# Shaping a nanobody against the repressor CopY

The target is the bacterial transcriptional repressor CopY: MARQRSDERPKSRARTLPEKPLSPSEWRVMQACWKLGRTTIRDILLDIADRAPAMSYTTVHMLLSRIVEKGYLALEQDRGNNYYTAAVERESIVRLAAEDFVDNILAGEPKNLEILDEVLAARKAKRPRRRKSS

The starting binder is a nanobody of 118 residues: EVQLQESGGGLVQAGGSLRLSCAASGSISSIKAGGWYRQAPGKQREVVAVIDSSGTTDYVDSVKGRFTISRDNAKNTVYLQMNSLKPEDTAVYYCNVFLDIETFRGEWGKGTLVTVSS

Predicted complex (target, then binder):
């Protein structure tokens, strides 16, 4: 019976599993990056301004640098321009954040889970109630 | 407590060069990010160039290839090398530096006038 050989699989360093969570401001920037795909700071600024109070160019540049350092974005410099691309899938990060919230903030306690259920139900309760012949 | 002093502005002919400096003094540990902004008469202040702690830079399109932002961490100073100056570059230039990234608020300099004659 042959023993297994040493592991030769490449290590994915560019996709750092979330060692540090995104801050609320970093989430706003990161949502723009997932929405826009390979993008620039100018397009990110425009997207954020459409949905939230404006951030300065220097602030967003600093946030992008932090997000890249945390491993959520990759920076590519091409012909004098900086391009940012998500290094992790949005669904994976949202799932991890949700699981962490349930496990560590809600601590799995039944009454805390009941609160979460109520919050979620309230969001879904706005389904239209149709009336025939009106 | 922290003071920013811009210098290096002045009058220059079109096609000329200037180097702006922004030195931070007072109770300061290190610059985490920096930028240069400019405001022409009757206009809103606009970004020119930014640099972060890793040295990554970004520029407004109108200055790409002509302006270079840099910094010297030992001197707590941010620089803007301005080449191939145009009359449209005439403005008061302001530096903006961040000493603490947790607050996302920076310190602003008082400005230095750059006039580019045709």
């Amino acid at each position: 019976m042959a023993r297994q050989r040493s592991d030769e699989r490449p290590k994915s360093r560019a996709r750092t599993l979330p060692e540090k969570p995104l801050s609320p401001s970093e989430w706003r920037v990161m949502q723009a990056c997932w929405k826009l795909g390979r993008t620039t700071i100018r397009d990110i600024l425009l997207d954020i301004a459409d949905r939230a109070p404006a951030m300065s160019y220097t602030t967003v540049h600093m946030l992008l640098s932090r997000i890249v350092e945390k491993g959520y974005l990759a920076l590519e410099q091409d012909r004098g321009n900086n391009y940012y691309t998500a290094a992790v899938e949005r669904e994976s990060i949202v799932r991890l954040a949700a699981e962490d919230f349930v496990d560590n903030i809600l601590a799995g306690e039944p009454k805390n889970l009941e609160i979460l259920d109520e919050v979620l139900a309230a969001r879904k309760a706005k389904r239209p109630r149709r009336r025939k012949s009106s | 407590e922290v003071q920013l002093q811009e210098s290096g502005g002045g009058l220059v002919q079109a096609g000329g060069s200037l180097r702006l400096s922004c030195a931070a003094s007072g109770s300061i540990s290190s610059i985490k990010a920096g930028g240069w902004y400019r405001q022409a008469p009757g206009k809103q202040r606009e970004v020119v160039a930014v640099i972060d702690s890793s040295g990554t830079t970004d520029y407004v399109d109108s200055v790409k290839g002509r302006f270079t932002i840099s910094r010297d961490n030992a001197k707590n100073t941010v620089y803007l090398q301005m080449n191939s100056l145009k009359p449209e570059d005439t403005a008061v230039y302001y530096c903006n530096v961040f000493l603490d990234i947790e607050t996302f608020r920076g310190e602003w300099g008082k400005g230095t006038l750059v006039t580019v004659s045709s």

The site centers on a CopY helix bearing Tyr57, Thr58, Thr59, His61, Met62, Ser65 and Arg66. The nanobody's CDR2 lies against Tyr57, His61 and Ser65 and reaches Asn82 on a nearby strand, while CDR1 and CDR3 meet at Met62. Its framework joins in too, with binder Tyr37 and Val47 against the helix.

Residues are numbered sequentially along each chain, without an antibody numbering scheme. Every structure and every effect on binding here is a computer prediction, not a measurement. Each design is made from, and compared with, the best one so far, called the parent.

## Around target Thr58

The first design changes binder Val50 to Thr. This CDR2 valine rests against target Tyr57, Thr58 and His61. Predicted affinity increases, and the design becomes the parent.

Thr50 keeps that packing and adds a hydrogen bond to His61, as do binder Asp52 and the backbone of binder Thr56. Binder Asp58 shifts its packing from target Tyr57 to Ile41. Threonine is nearly the shape of valine, so it probably fills the same space while offering the histidine a polar partner.

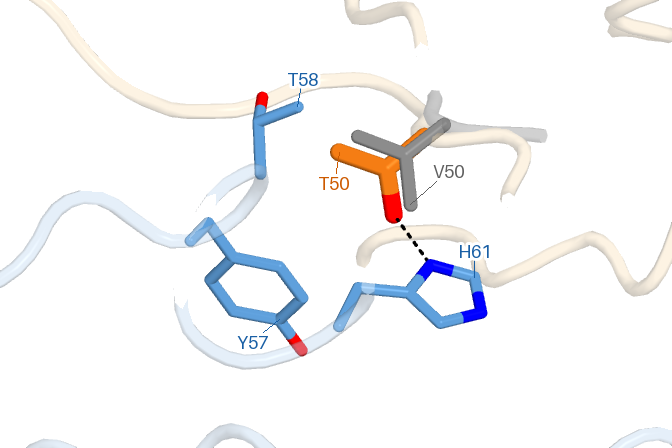
Binder Val50 to Thr beside target Tyr57, Thr58 and His61, with the old side chain gray, the new one orange and the target's residues blue. Here and below, any dashes link polar atoms that lie close in one sampled model; the discussion ignores those that don't recur across predictions.

In CDR1, the next edit is Gly34 to Ser. The glycine only grazes target Thr58. This design comes out far behind in the prediction and is dropped. It has no reliable bound arrangement to inspect, but there may simply be no room for a side chain here.

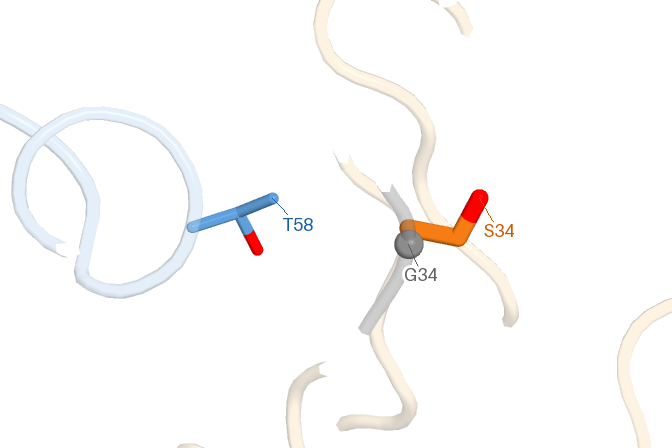
Binder Gly34 to Ser near target Thr58, with the variant laid onto the parent's pose.

Another design pairs binder Gly34 to Asp with Asn96 to Asp, in CDR3. The glycine skims target Thr58, and the asparagine hydrogen-bonds to it. The pair is expected to hurt badly, so the parent stays.

The nanobody cannot be placed with confidence. Crowding two negative charges near a neutral threonine could be costly, though the blame cannot be assigned to either edit.

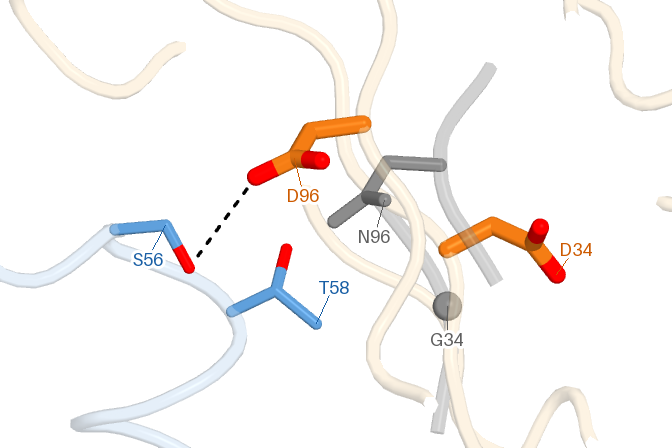
Binder Gly34 to Asp and Asn96 to Asp, with target Ser56 and Thr58.

## The loops along the helix

Farther along CDR3 comes Phe104 to Ala. In the parent, the ring lies against target Met62 and Leu63. The design comes out ahead in the prediction, and Ala104 is carried forward.

The alanine makes no lasting contact with CopY. Elsewhere, binder Asp58 regains its packing against target Tyr57, and binder Lys64 hydrogen-bonds to the backbone of target Gly80. Removing the ring may let the rest of the nanobody settle better, a reminder that touching the target does not make a residue useful.

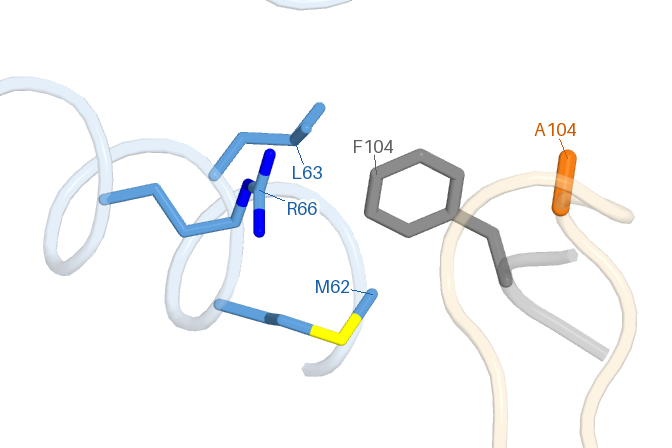
Binder Phe104 to Ala, with target Met62, Leu63 and Arg66.

Two CDR2 edits follow together, Ile51 to Leu and Thr57 to Lys. The isoleucine hardly reaches target His61, and the threonine's backbone hydrogen-bonds to target Asn82. Predicted affinity decreases sharply, and neither edit is kept.

No dependable complex emerges, so contacts cannot explain the loss. Either side chain might alter how CDR2 holds its backbone.

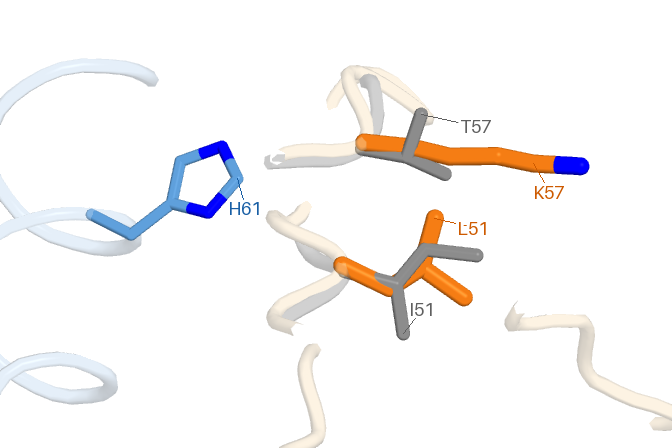
Binder Ile51 to Leu and Thr57 to Lys near target His61, overlaid on the parent's pose.

The next design combines binder Thr50 to His with Phe98 to Thr. Thr50 sits against target Tyr57, Thr58 and His61 and hydrogen-bonds to the histidine, while Phe98, in CDR3, covers target Thr58 and Met62. The combination falls far behind the parent in the prediction and is set aside.

Its placement on CopY is uncertain. A ring may be too large for position 50, threonine may cover too little at 98, or both may matter.

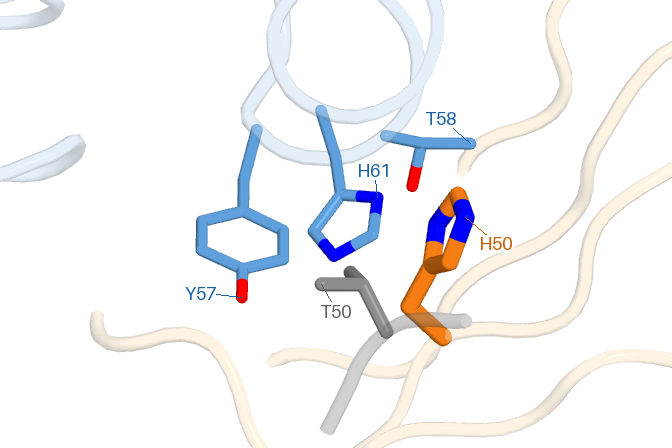
Binder Thr50 to His, with target Tyr57, Thr58 and His61.

Binder Gly34 to Phe then arrives with Ser54 to Asn. The old residues only brush the target, at Thr58 and Ser65 respectively. These edits are expected to hurt greatly, and the parent is unchanged.

Again there is no trustworthy bound model. The effect of Asn54 cannot be separated out, but every design with a side chain at position 34 has fared poorly, consistent with a need for glycine.

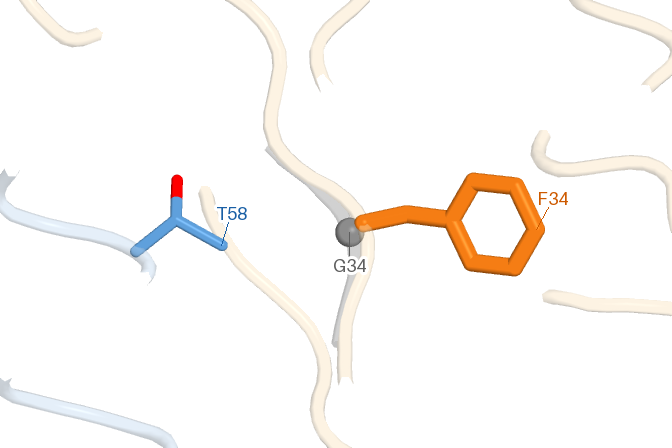
Binder Gly34 to Phe near target Thr58, superimposed on the parent's pose.

A single CDR2 edit, Ser53 to Leu, replaces a residue in marginal contact with target Ser65. Predicted affinity decreases, so the serine stays.

The leucine finds no steady partner, and binder Lys64 loses its hydrogen bond to the backbone of target Gly80. A greasy side chain with nothing to cover probably offers no return for disturbing the loop.

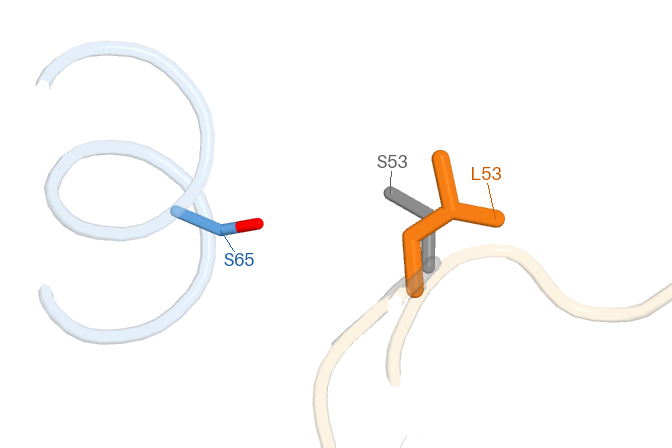
Binder Ser53 to Leu beside target Ser65.

## Across the helix and its neighboring strands

The next design changes binder Thr56 to Ile and Phe98 to Val. Thr56 hydrogen-bonds through its backbone to target His61, and Phe98 leans on target Thr58 and Met62. Together the edits are expected to help, and both enter the parent.

Ile56 now packs against target Leu75 on a strand, while Val98 touches target Thr59 as well as Thr58 and Met62. The hydrogen bonds from binder positions 52 and 56 to His61 disappear. Better nonpolar packing plausibly outweighs that loss, although neither edit can take the credit alone.

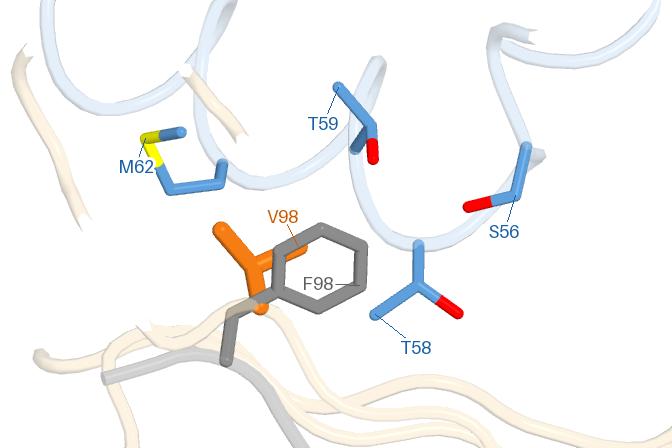
Binder Phe98 to Val, with target Ser56, Thr58, Thr59 and Met62.

At the end of CDR2, the edit is Asp58 to Leu. The aspartate packs against target Ile41 and Tyr57 and hydrogen-bonds to Tyr57 and Asn82. Predicted affinity decreases steeply, and the edit is discarded.

Leucine touches target Ile41 and His61, but its side chain cannot form hydrogen bonds. Those polar links, which tie the nanobody to both helix and strand, seem to be worth more than added hydrocarbon.

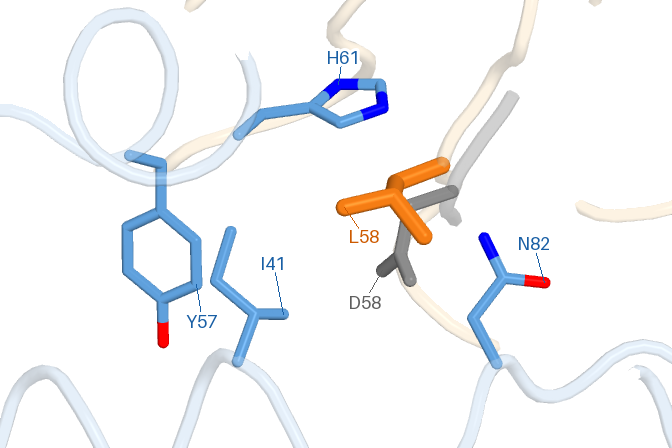
Binder Asp58 to Leu among target Ile41, Tyr57, His61 and Asn82.

Back in CDR1, Ala33 to Met lengthens a residue that rests on target Met62. The design comes out behind in the prediction, and alanine remains.

Methionine reaches target Thr58, His61 and Met62. However, binder Asp52 stops packing against His61, binder Tyr37 loses a hydrogen bond to the backbone of target Tyr57, and binder Asn96 loses its bond to target Ser56. The longer side chain may act as a wedge, gaining contacts at its neighbors' expense.

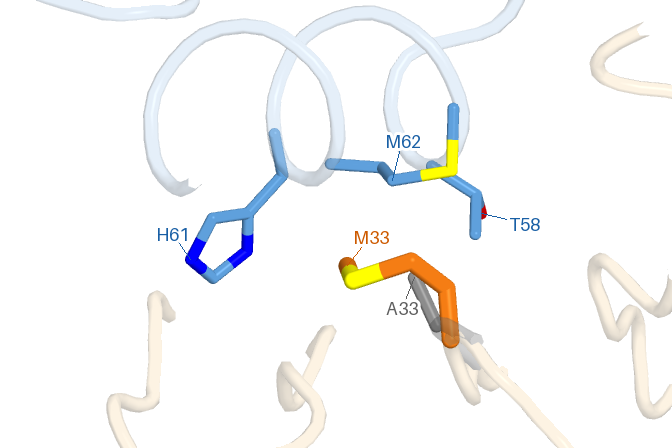
Binder Ala33 to Met, with target Thr58, His61 and Met62.

## Around target His61 and Ser65

Binder Asp52 to Trp alters a CDR2 residue that nestles against target His61 and Ser65 and hydrogen-bonds to the serine. The edit is expected to hurt severely and is not kept. No convincing bound position is found, perhaps because the large indole cannot fit where a short, polar side chain sat.

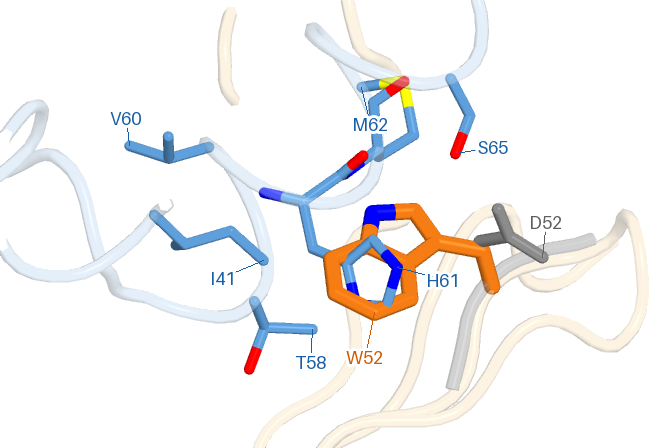
Binder Asp52 to Trp laid onto the parent's pose, with target Ile41, Thr58, Val60, His61, Met62 and Ser65.

The following design edits the same residue, Asp52 to His, starting from the same contacts with target His61 and Ser65. Predicted affinity decreases, and the parent keeps its aspartate.

His52 hydrogen-bonds to target His61 and packs against His61 and Met62, but the link to Ser65 is gone. Both replacements suggest that this spot prefers a compact acceptor for the serine's hydroxyl.

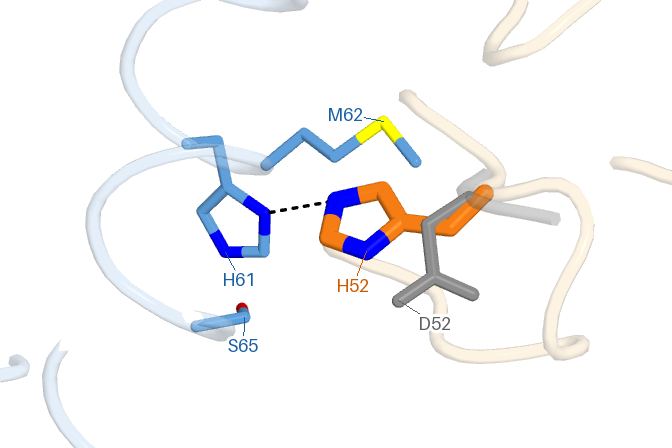
Binder Asp52 to His with target His61, Met62 and Ser65, the parent laid onto the new pose.

Next, binder Lys32 to Asn is paired with Asp58 to Val. The CDR1 lysine makes only glancing contact with target Met62, while the aspartate engages target Ile41, Tyr57 and Asn82. The pair comes out behind in the prediction and is dropped.

Asn32 stays at the fringe of Met62, and Val58 packs against target Tyr57 and His61 without hydrogen bonds. As with leucine at 58, the missing bonds are a likely cause, though the edit at 32 may contribute.

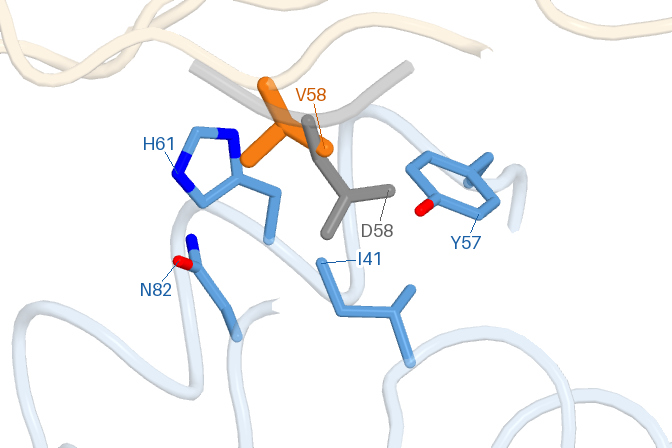
Binder Asp58 to Val among target Ile41, Tyr57, His61 and Asn82.

## The amino end of the helix

In CDR3, Gly106 to Glu replaces a residue with no stable contact on CopY. Predicted affinity increases, and the edit is kept.

Glu106 hydrogen-bonds to target Ser56 and Thr59. Binder Asn96 gives up its own bond to Ser56 and gains packing against target Thr58. Glutamate appears long enough to reach these hydroxyls, and a negative charge generally suits the amino end of a helix.

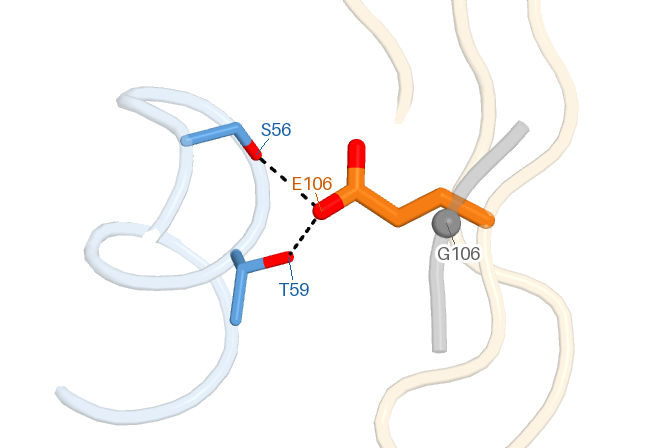
Binder Gly106 to Glu, with target Ser56 and Thr59.

## The whole interface

The best design carries Val50 to Thr, Thr56 to Ile, Phe98 to Val, Phe104 to Ala and Gly106 to Glu. It comes out far ahead of the starting nanobody in the prediction, with a confidently modelled interface.

Its sequence is: EVQLQESGGGLVQAGGSLRLSCAASGSISSIKAGGWYRQAPGKQREVVATIDSSGITDYVDSVKGRFTISRDNAKNTVYLQMNSLKPEDTAVYYCNVVLDIETAREEWGKGTLVTVSS

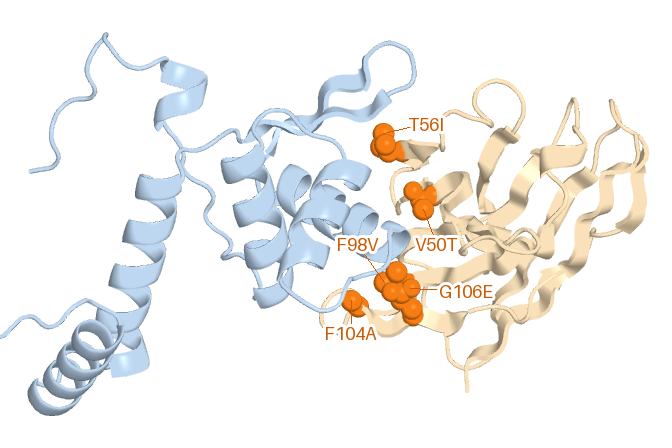
The final complex, with CopY pale blue, the nanobody pale orange and the side chains that differ from the start as orange spheres.

The predictions favor a binder that meets CopY's polar groups with well-fitted partners: Thr50 for target His61, Asp52 for Ser65, Asp58 for Tyr57 and Asn82, Tyr37 and Asn96 for Thr58, and Glu106 for Ser56 and Thr59.

Around these, they favor modest nonpolar side chains: binder Val47 on target Tyr57, Ala33 on Met62, and Ile101 on Met62 and Arg66. Binder Ile56 on target Leu75 and Val98 on Thr58 and Thr59 are supported as a pair, and alanine is preferred to phenylalanine at binder position 104.

They disfavor a side chain at binder position 34, extra bulk at 33, 52 or 53, and trading the hydrogen bonds of Asp58 for hydrocarbon. On this helix, a close fit that preserves the polar contacts is expected to serve better than a larger side chain that touches more.